Design review of a minibinder for a DUF6876 domain-containing protein

The starting design was a 70-residue minibinder, modelled with its N-terminal loop and three helices against a DUF6876 domain-containing protein from Pseudomonadota. All structures and binding outcomes here are predictions, with no affinity measurements behind them.

Target sequence: MDSSQLKHNMAQFTGTENYYRHVLSRMKYTDGVQFFAENAGGGAYWFLDIVGTELIEIQQSQPFISIKLRAQDNKADISATDGNDSPLYKRHIEFTDCPDGVWEFYLIDGIMLLTREY

Starting binder sequence: QDFYGPKPSGPGIRAFLDIAERASLALVEEFIEVLGENLEKYADKLTPEQREYAATLYELSVAERERRLA

Modelled complex:
Amino acid sequence: MDSSQLKHNMAQFTGTENYYRHVLSRMKYTDGVQFFAENAGGGAYWFLDIVGTELIEIQQSQPFISIKLRAQDNKADISATDGNDSPLYKRHIEFTDCPDGVWEFYLIDGIMLLTREY
Amino acid sequence: QDFYGPKPSGPGIRAFLDIAERASLALVEEFIEVLGENLEKYADKLTPEQREYAATLYELSVAERERRLA
């Protein structure tokens, strides 16, 4: 699924019917995040693994985390901020098949969701 | 609601190894706890492939803990 098609499909998730259990952590995630994990390139569960481990630890001191995955040219940068754009986390990904674009998420009360599902 | 865990993949295992290498010992202990819980209490919510993946991650987490404690 290319970037344009993925963006279009993700925009349809404005709430969630289900919550999914992350395999490595106590993080939960929404229908929209599950869709992203299944359809971004060959799958983006590696990104959920990073959020559910490294970012979930920050959740204990930061009730609201805004997450951006900036993918371009088979590389990506992950950044996270609090609700006031204060930086909390950065990580560079040297290789990914995630489609080009800026993919946005929240992590709230241990739940990873699309920004439109908030 | 039903759980839906990750599917096995080569990039998934490599990503996990990177995470485990960077993780605190406390976080590695949590991996073992959560994975064990999934394999024992939630086994009927997982496909055979998801169970195999979780079991692999469990073994890798235990090995990482033992490596650090050696």
């Amino acid at each position: 699924m290319d970037s344009s098609q993925l963006k279009h499909n993700m925009a349809q998730f404005t709430g969630t019917e289900n919550y999914y259990r992350h395999v490595l952590s106590r993080m939960k995630y929404t229908d929209g995040v599950q869709f992203f994990a299944e359809n971004a390139g060959g799958g983006a569960y590696w990104f959920l693994d990073i959020v559910g481990t490294e970012l979930i630890e920050i959740q204990q001191s930061q009730p609201f985390i805004s997450i951006k995955l900036r993918a371009q040219d088979n590389k990506a940068d992950i950044s996270a901020t609090d609700g006031n754009d204060s930086p909390l986390y950065k990580r560079h990904i040297e290789f990914t098949d995630c489609p080009d674009g800026v993919w946005e998420f929240y992590l709230i009360d241990g739940i990873m969701l699309l920004t439109r599902e908030y | 609601q039903d759980f839906y865990g990750p599917k096995p993949s080569g990039p998934g295992i490599r990503a996990f190894l990177d995470i485990a290498e960077r993780a605190s010992l406390a976080l590695v202990e949590e991996f073992i706890e959560v994975l064990g819980e999934n394999l024992e209490k939630y086994a009927d919510k997982l496909t055979p492939e998801q169970r195999e993946y979780a079991a692999t991650l469990y073994e890798l987490s235990v090995a990482e803990r033992e490596r650090r404690l050696a």

The binder's N-terminal loop ran past the target's Asn18, Arg21, Glu38 and Tyr45. Its first helix lay against the target helix running from Trp46 to Glu54. Its second helix covered the target loop from Arg21 to Arg26, and the third reached that loop through binder Leu57. Each round was compared with the baseline, the best design up to that point.

In round 1, the binder mutation Lys7Arg was predicted to be harmless, with no clear gain. Lys7 had formed a salt bridge with the target's Glu38, whereas arginine only brushed that residue. The positive charge remained, and the looser pairing had no evident cost. The baseline kept lysine.

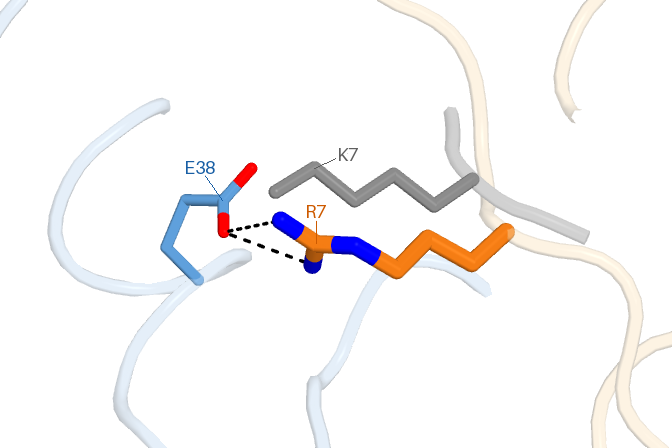
Lys7Arg beside target Glu38, with the old side chain in gray, the new one in orange and target residues in blue. Each close-up shows one of several predicted models, with close polar atoms joined by dashes; only those that persist from model to model count as bonds in the text.

Round 2 paired Ser24Arg with Phe31Thr, and predicted binding was much weaker. Binder Ser24 had only grazed the target's Glu57, while Phe31 had rested against target Thr53. The variant could not be placed reliably. Replacing a large ring with a small polar side chain may have removed useful packing, although the arginine could also have contributed.

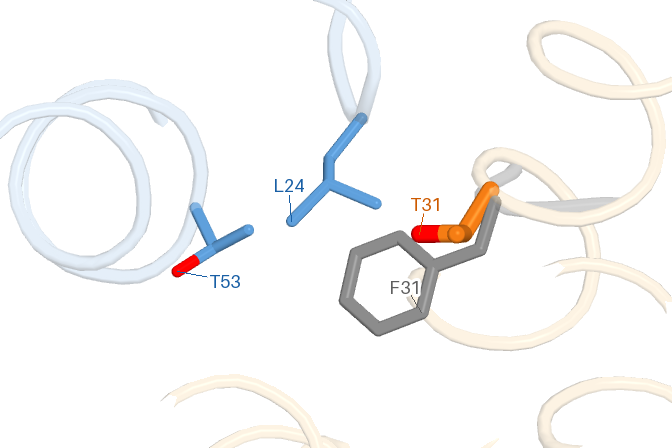
Phe31Thr with target Leu24 and Thr53.

The predicted effect of Arg22Lys and Glu37Leu in round 3 was negative. Binder Arg22 had paired with target Glu54, despite lying near the like-charged target Arg91, and binder Glu37 had bridged to target Arg21 and Arg26. No dependable binding arrangement emerged. Lysine preserves charge but leucine does not, so the lost acid is a plausible, unproven cause.

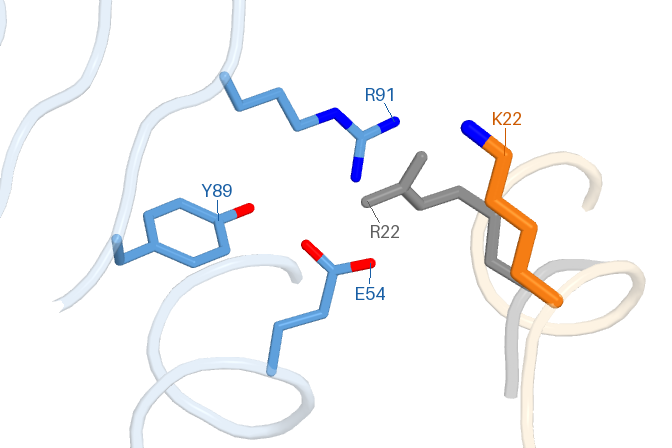
Arg22Lys with target Glu54, Tyr89 and Arg91.

Round 4 introduced Val34Tyr and Leu35Met, which together were predicted to be harmful. The original binder residues had fitted against the target loop, Val34 on Leu24, Ser25 and Arg26, and Leu35 on Val23 and Leu24. The variant's position was uncertain. A bulky ring and a more flexible chain may have suited this surface less well than compact, branched side chains.

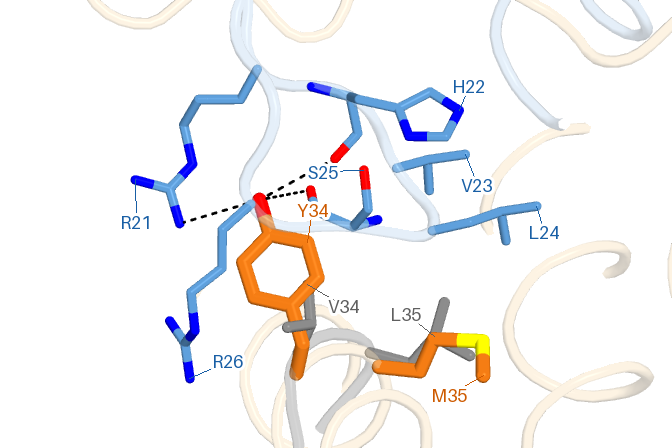
Val34Tyr and Leu35Met along the target loop from Arg21 to Arg26.

With Gln1Ile and Ile19Ala in round 5, predicted binding was weaker. Binder Gln1 had touched target Asn18, and Ile19 had lain against target Asp49, Ile50 and Thr53. Alanine would cover much less of that helix, but the variant had no trustworthy placement to confirm this explanation. The starting design remained the baseline.

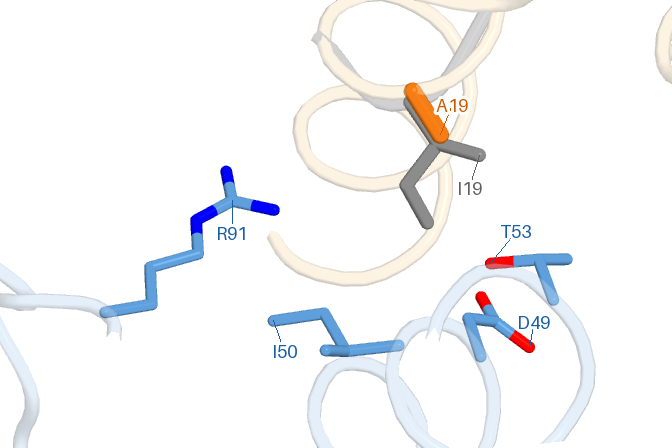
Ile19Ala, with the variant laid onto the earlier design's pose, near target Asp49, Ile50, Thr53 and Arg91.

In round 6, Pro6Phe had a large positive predicted effect. Like proline, phenylalanine sat against the target's Val23 and Tyr45, but its broad ring probably covered that hydrophobic patch more fully. Nearby, binder Phe3 gained backbone hydrogen bonding with target Arg21, and binder Tyr4 also hydrogen-bonded to that arginine, suggesting that the loop had settled differently. This variant became the baseline.

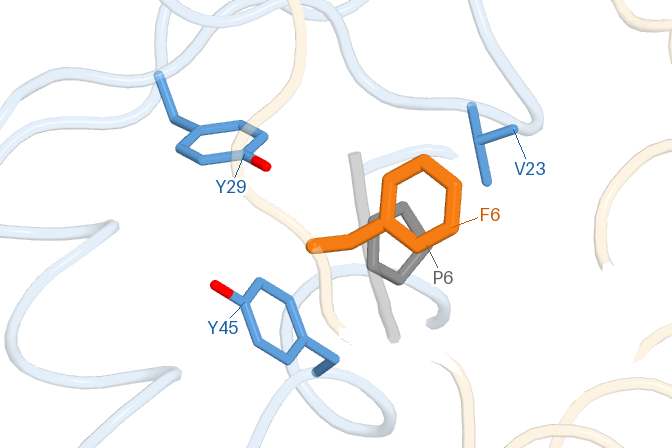
Pro6Phe with target Val23, Tyr29 and Tyr45.

Round 7 combined Ala15Gln and Asp18Glu, and the pair was predicted to be helpful. Binder Gln15 kept alanine's contact with target Trp46 and extended to Ile50. Binder Glu18 formed a salt bridge with target Arg91, which the shorter aspartate had scarcely reached. Binder Leu57 also gained contact with target Val23. Extra reach could explain a benefit from either mutation, and both were carried forward.

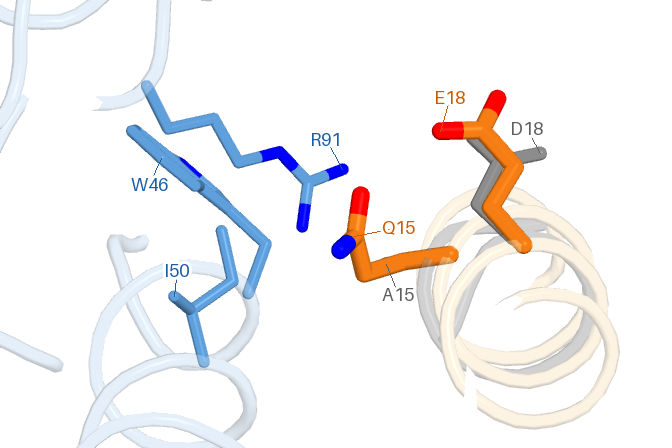
Ala15Gln and Asp18Glu with target Trp46, Ile50 and Arg91.

Ser24Asn and Tyr42Trp, in round 8, weakened predicted binding. Binder Asn24 made no lasting contact in place of serine's slight touch on target Glu57. Binder Trp42 leaned on target Arg21, as tyrosine had. These small differences do not explain the decline.

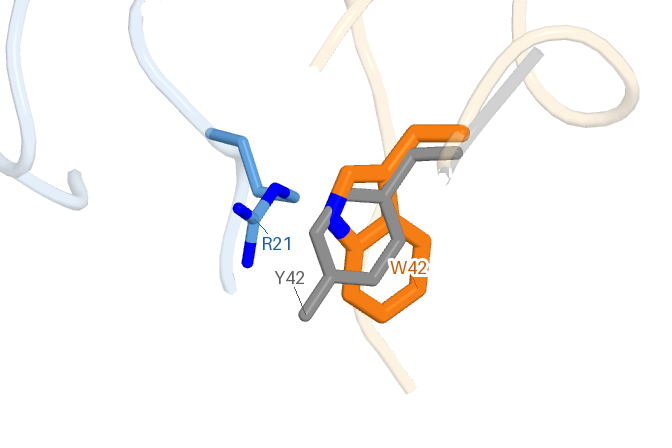
Tyr42Trp beside target Arg21.

Round 9 tested Glu33Ile, and its predicted effect was neutral. Binder Glu33 had formed a salt bridge with target Arg26, which isoleucine hardly touched. However, binder Glu30, a helical turn away, took up a salt bridge with the same arginine and may have compensated. The baseline retained Glu33.

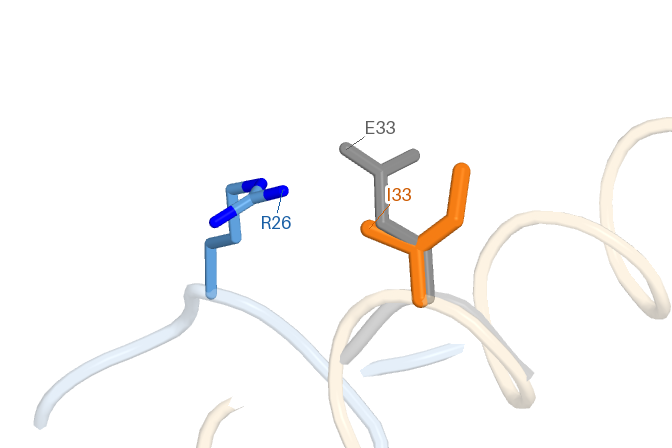
Glu33Ile beside target Arg26.

In round 10, Glu30Phe with Leu57Asn was predicted to be very harmful. Binder Glu30 had been at the fringe of target Arg26, while Leu57 had nestled against target Val23 and Leu24. The variant had no reliable fit. It both removed an acid near an arginine and put a polar amide against a hydrophobic patch, and either could have been costly.

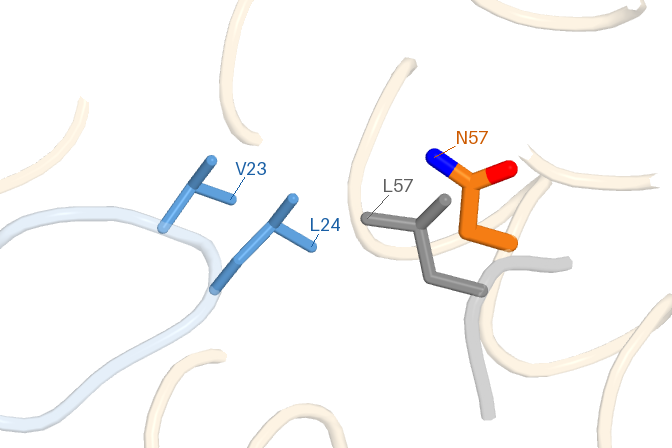
Leu57Asn with target Val23 and Leu24.

Round 11 brought together Phe6Pro and Tyr42Arg, with much weaker predicted binding. The restored proline touched target Glu38 instead of Val23 and Tyr45. Binder Gly5 lost its backbone hydrogen bonds to target Gln34 and Tyr45, and binder Lys7 lost its salt bridge to Glu38. Binder Arg42 still lay against target Arg21, now placing like charges together. Loop disruption and repulsion were both plausible causes, and a new bridge from binder Glu30 to target Arg26 did not offset the damage.

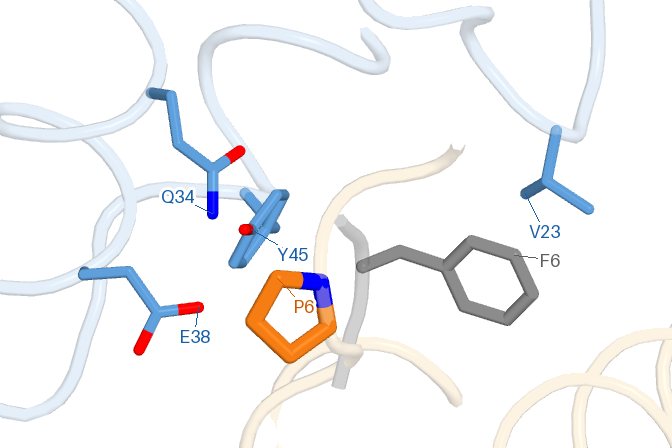
Phe6Pro with target Val23, Gln34, Glu38 and Tyr45.

For Leu27Phe and Ala54Pro in round 12, the predicted effect was strongly negative. Both binder positions had been peripheral, Leu27 near target Thr53 and Glu57, and Ala54 near target Val23. The variant's placement was unresolved. Proline may have distorted the third helix, or phenylalanine may have crowded the interface.

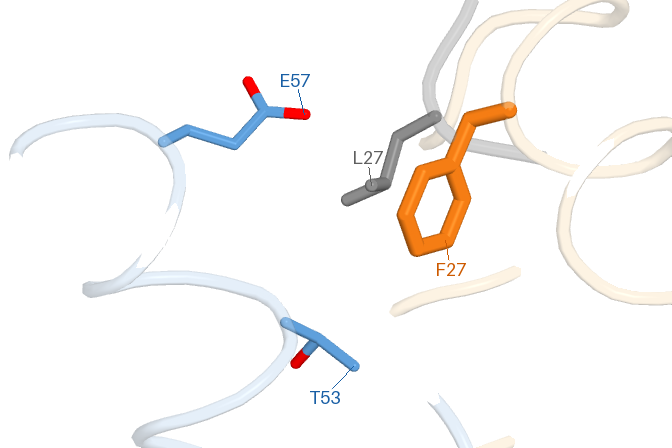
Leu27Phe with target Thr53 and Glu57.

Round 13, with Phe6Trp and Lys7Met, also left predicted binding far weaker. Binder Trp6 still contacted target Val23 and Tyr45. Met7 kept lysine's packing on Tyr45 but could not form its salt bridge with target Glu38. Binder Leu57 lost touch with target Val23, although binder Glu37 and Asn38 gained polar contacts with target Arg21. The oversized ring, the missing charge or both may have been responsible.

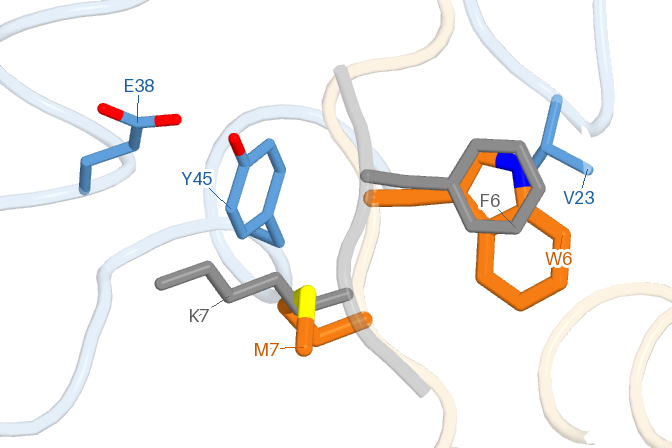
Phe6Trp and Lys7Met with target Val23, Glu38 and Tyr45.

Glu30Asp alone, in round 14, was predicted to be very harmful. Binder Glu30 had only skimmed target Arg26, and the shorter aspartate had no persistent target contact. Binder Leu57 again lost contact with target Val23. Aspartate is less favorable in helices than glutamate, which may have mattered, but the contacts do not account for so large an effect.

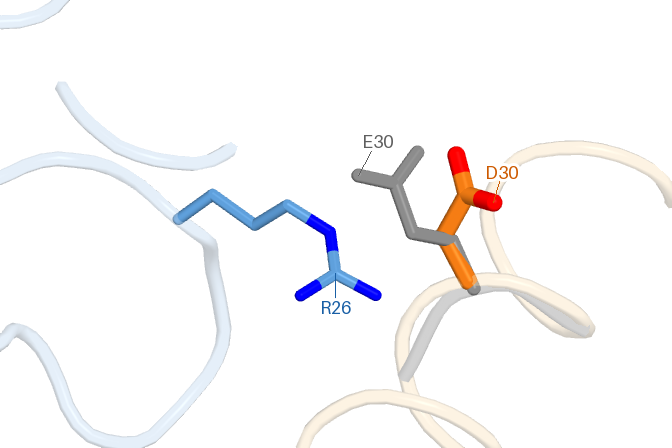
Glu30Asp near target Arg26.

In round 15, Phe3Lys and Leu57Ile had a negative predicted effect. Binder Lys3 preserved phenylalanine's packing on target Asn18 and Tyr20 and its backbone hydrogen bonds with target Tyr19 and Arg21, and it added a hydrogen bond to Asn18. Binder Ile57, like leucine, contacted target Val23 and Leu24. The contacts offer no clear reason for the loss.

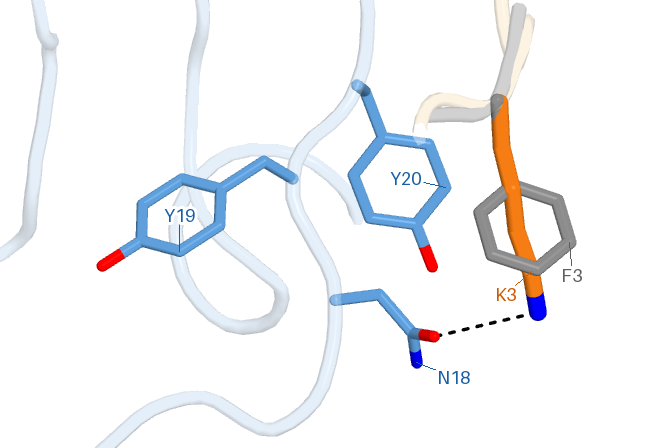
Phe3Lys with target Asn18, Tyr19 and Tyr20.

Round 16 applied Phe6Pro by itself, and predicted binding was much weaker. Proline held on to target Val23 but lost Tyr45, and binder Gly5 again lost its backbone hydrogen bonds to target Gln34 and Tyr45. Added polar contacts from binder Glu37 and Asn38 to target Arg21 did not compensate. This reinforced the inference that Phe6 helps seat the loop, and showed that the reversion could have explained round 11 without Tyr42Arg.

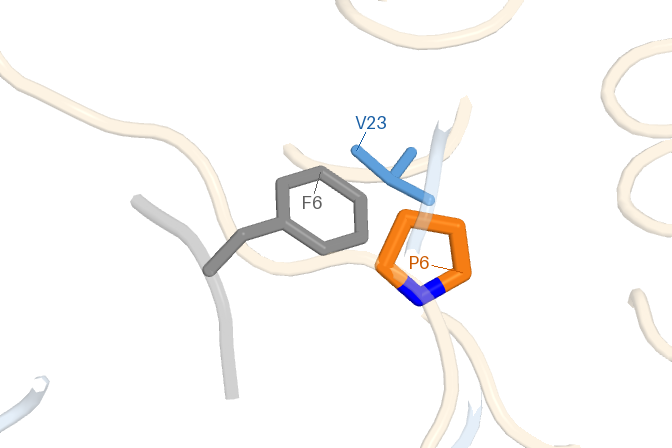
Phe6Pro near target Val23, with the old binder laid onto the new pose.

Phe3Ile and Lys7Arg, in round 17, strengthened predicted binding. Binder Ile3 kept the packing on target Asn18 and Tyr20 and the backbone pairing with Arg21, though not with Tyr19. Binder Arg7 retained lysine's contacts with target Glu38 and Tyr45, and its guanidinium group could reach further, adding hydrogen bonds to the backbone of target Glu38 and Gly42.

Elsewhere, binder Gln15 gained a hydrogen bond to the target's Trp46 backbone and binder Glu37 bridged to target Arg21, while binder Asp2 lost a salt bridge with target Lys28. Lys7Arg had been neutral on the starting design, so the gain may have depended on Ile3 or on the mutations adopted since. Both mutations entered the baseline.

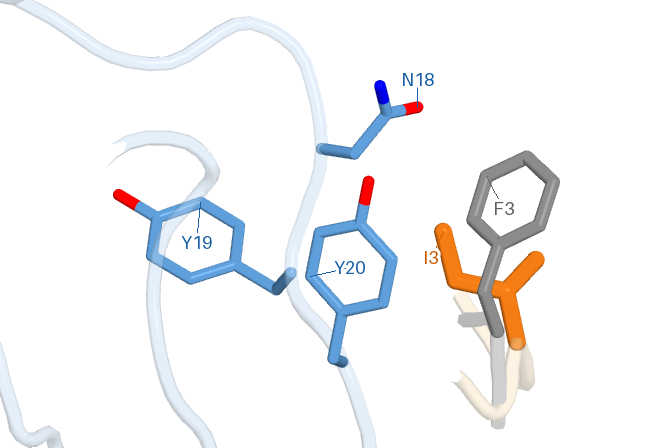
Phe3Ile with target Asn18, Tyr19 and Tyr20.

Round 18 paired Tyr4Asp with Asn38His, and the predicted effect was strongly negative. Binder Tyr4 had packed against and hydrogen-bonded to target Arg21, while binder Asn38 had hydrogen-bonded to Arg21 and the target's Val23 backbone. Asp4 only grazed target Tyr45, and His38 found no stable partner. The binder shifted, its Asp2 and Ile3 leaving the target's Asn18 to Arg21 stretch while its Ser9 met target Gly43 and its Pro11 met target Trp46 and Phe95. Losing anchors around Arg21 probably allowed the move, though neither mutation was isolated.

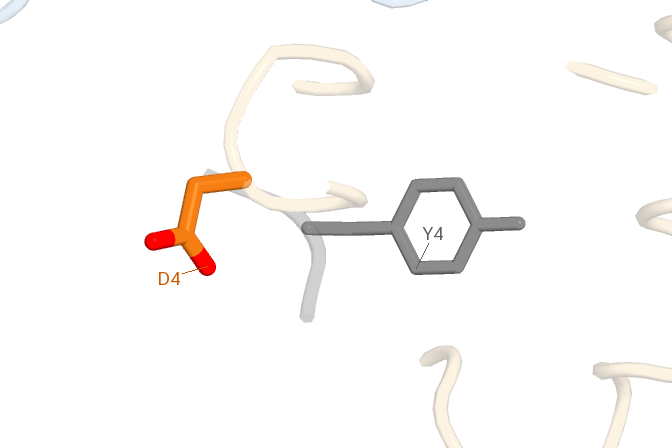
Tyr4Asp, with the old binder laid onto the new pose and no target residue close enough to be drawn.

The best design overall came from round 17 and carried Phe3Ile, Pro6Phe, Lys7Arg, Ala15Gln and Asp18Glu. Its interface was modelled with confidence, and its predicted binding was much stronger than that of the starting design.

Final binder sequence: QDIYGFRPSGPGIRQFLEIAERASLALVEEFIEVLGENLEKYADKLTPEQREYAATLYELSVAERERRLA

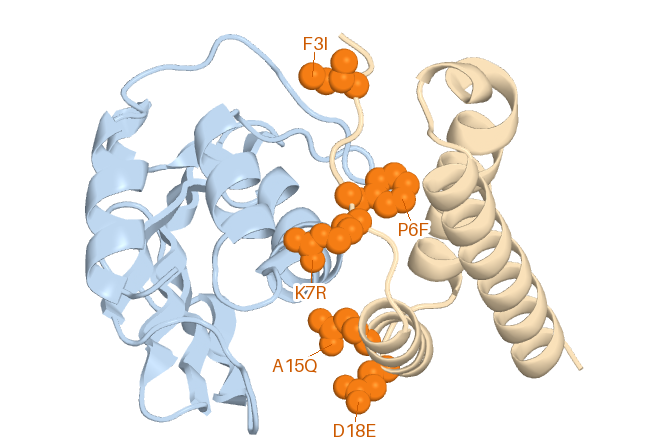
The final complex, with the target in pale blue, the binder in pale orange and side chains that differ from the start as orange spheres.

For this target, the predictions most clearly favor phenylalanine at binder position 6, against target Val23 and Tyr45. With less certainty, since the evidence came from paired mutations, they favor isoleucine at binder position 3 and arginine at 7, facing target Glu38. They likewise favor the longer binder side chains Gln15, reaching target Trp46 and Ile50, and Glu18, reaching target Arg91.

The predictions also support keeping the binder's hydrophobic Ile19 and Phe31 against target Thr53, and its Val34, Leu35 and Leu57 against the target loop around Leu24. Target Arg21 appears best served by binder Tyr4, Glu37, Asn38 and Tyr42, which supply rings, an acid and hydrogen bonds, and target Glu54 by binder Arg22. Binder Glu33 was replaceable with Glu30 nearby. The clearest things to avoid are proline at binder position 6 and aspartate at 30. Paired mutations further caution against proline in the third helix, small or polar residues at the hydrophobic contacts, and removing the positive charge at binder position 7.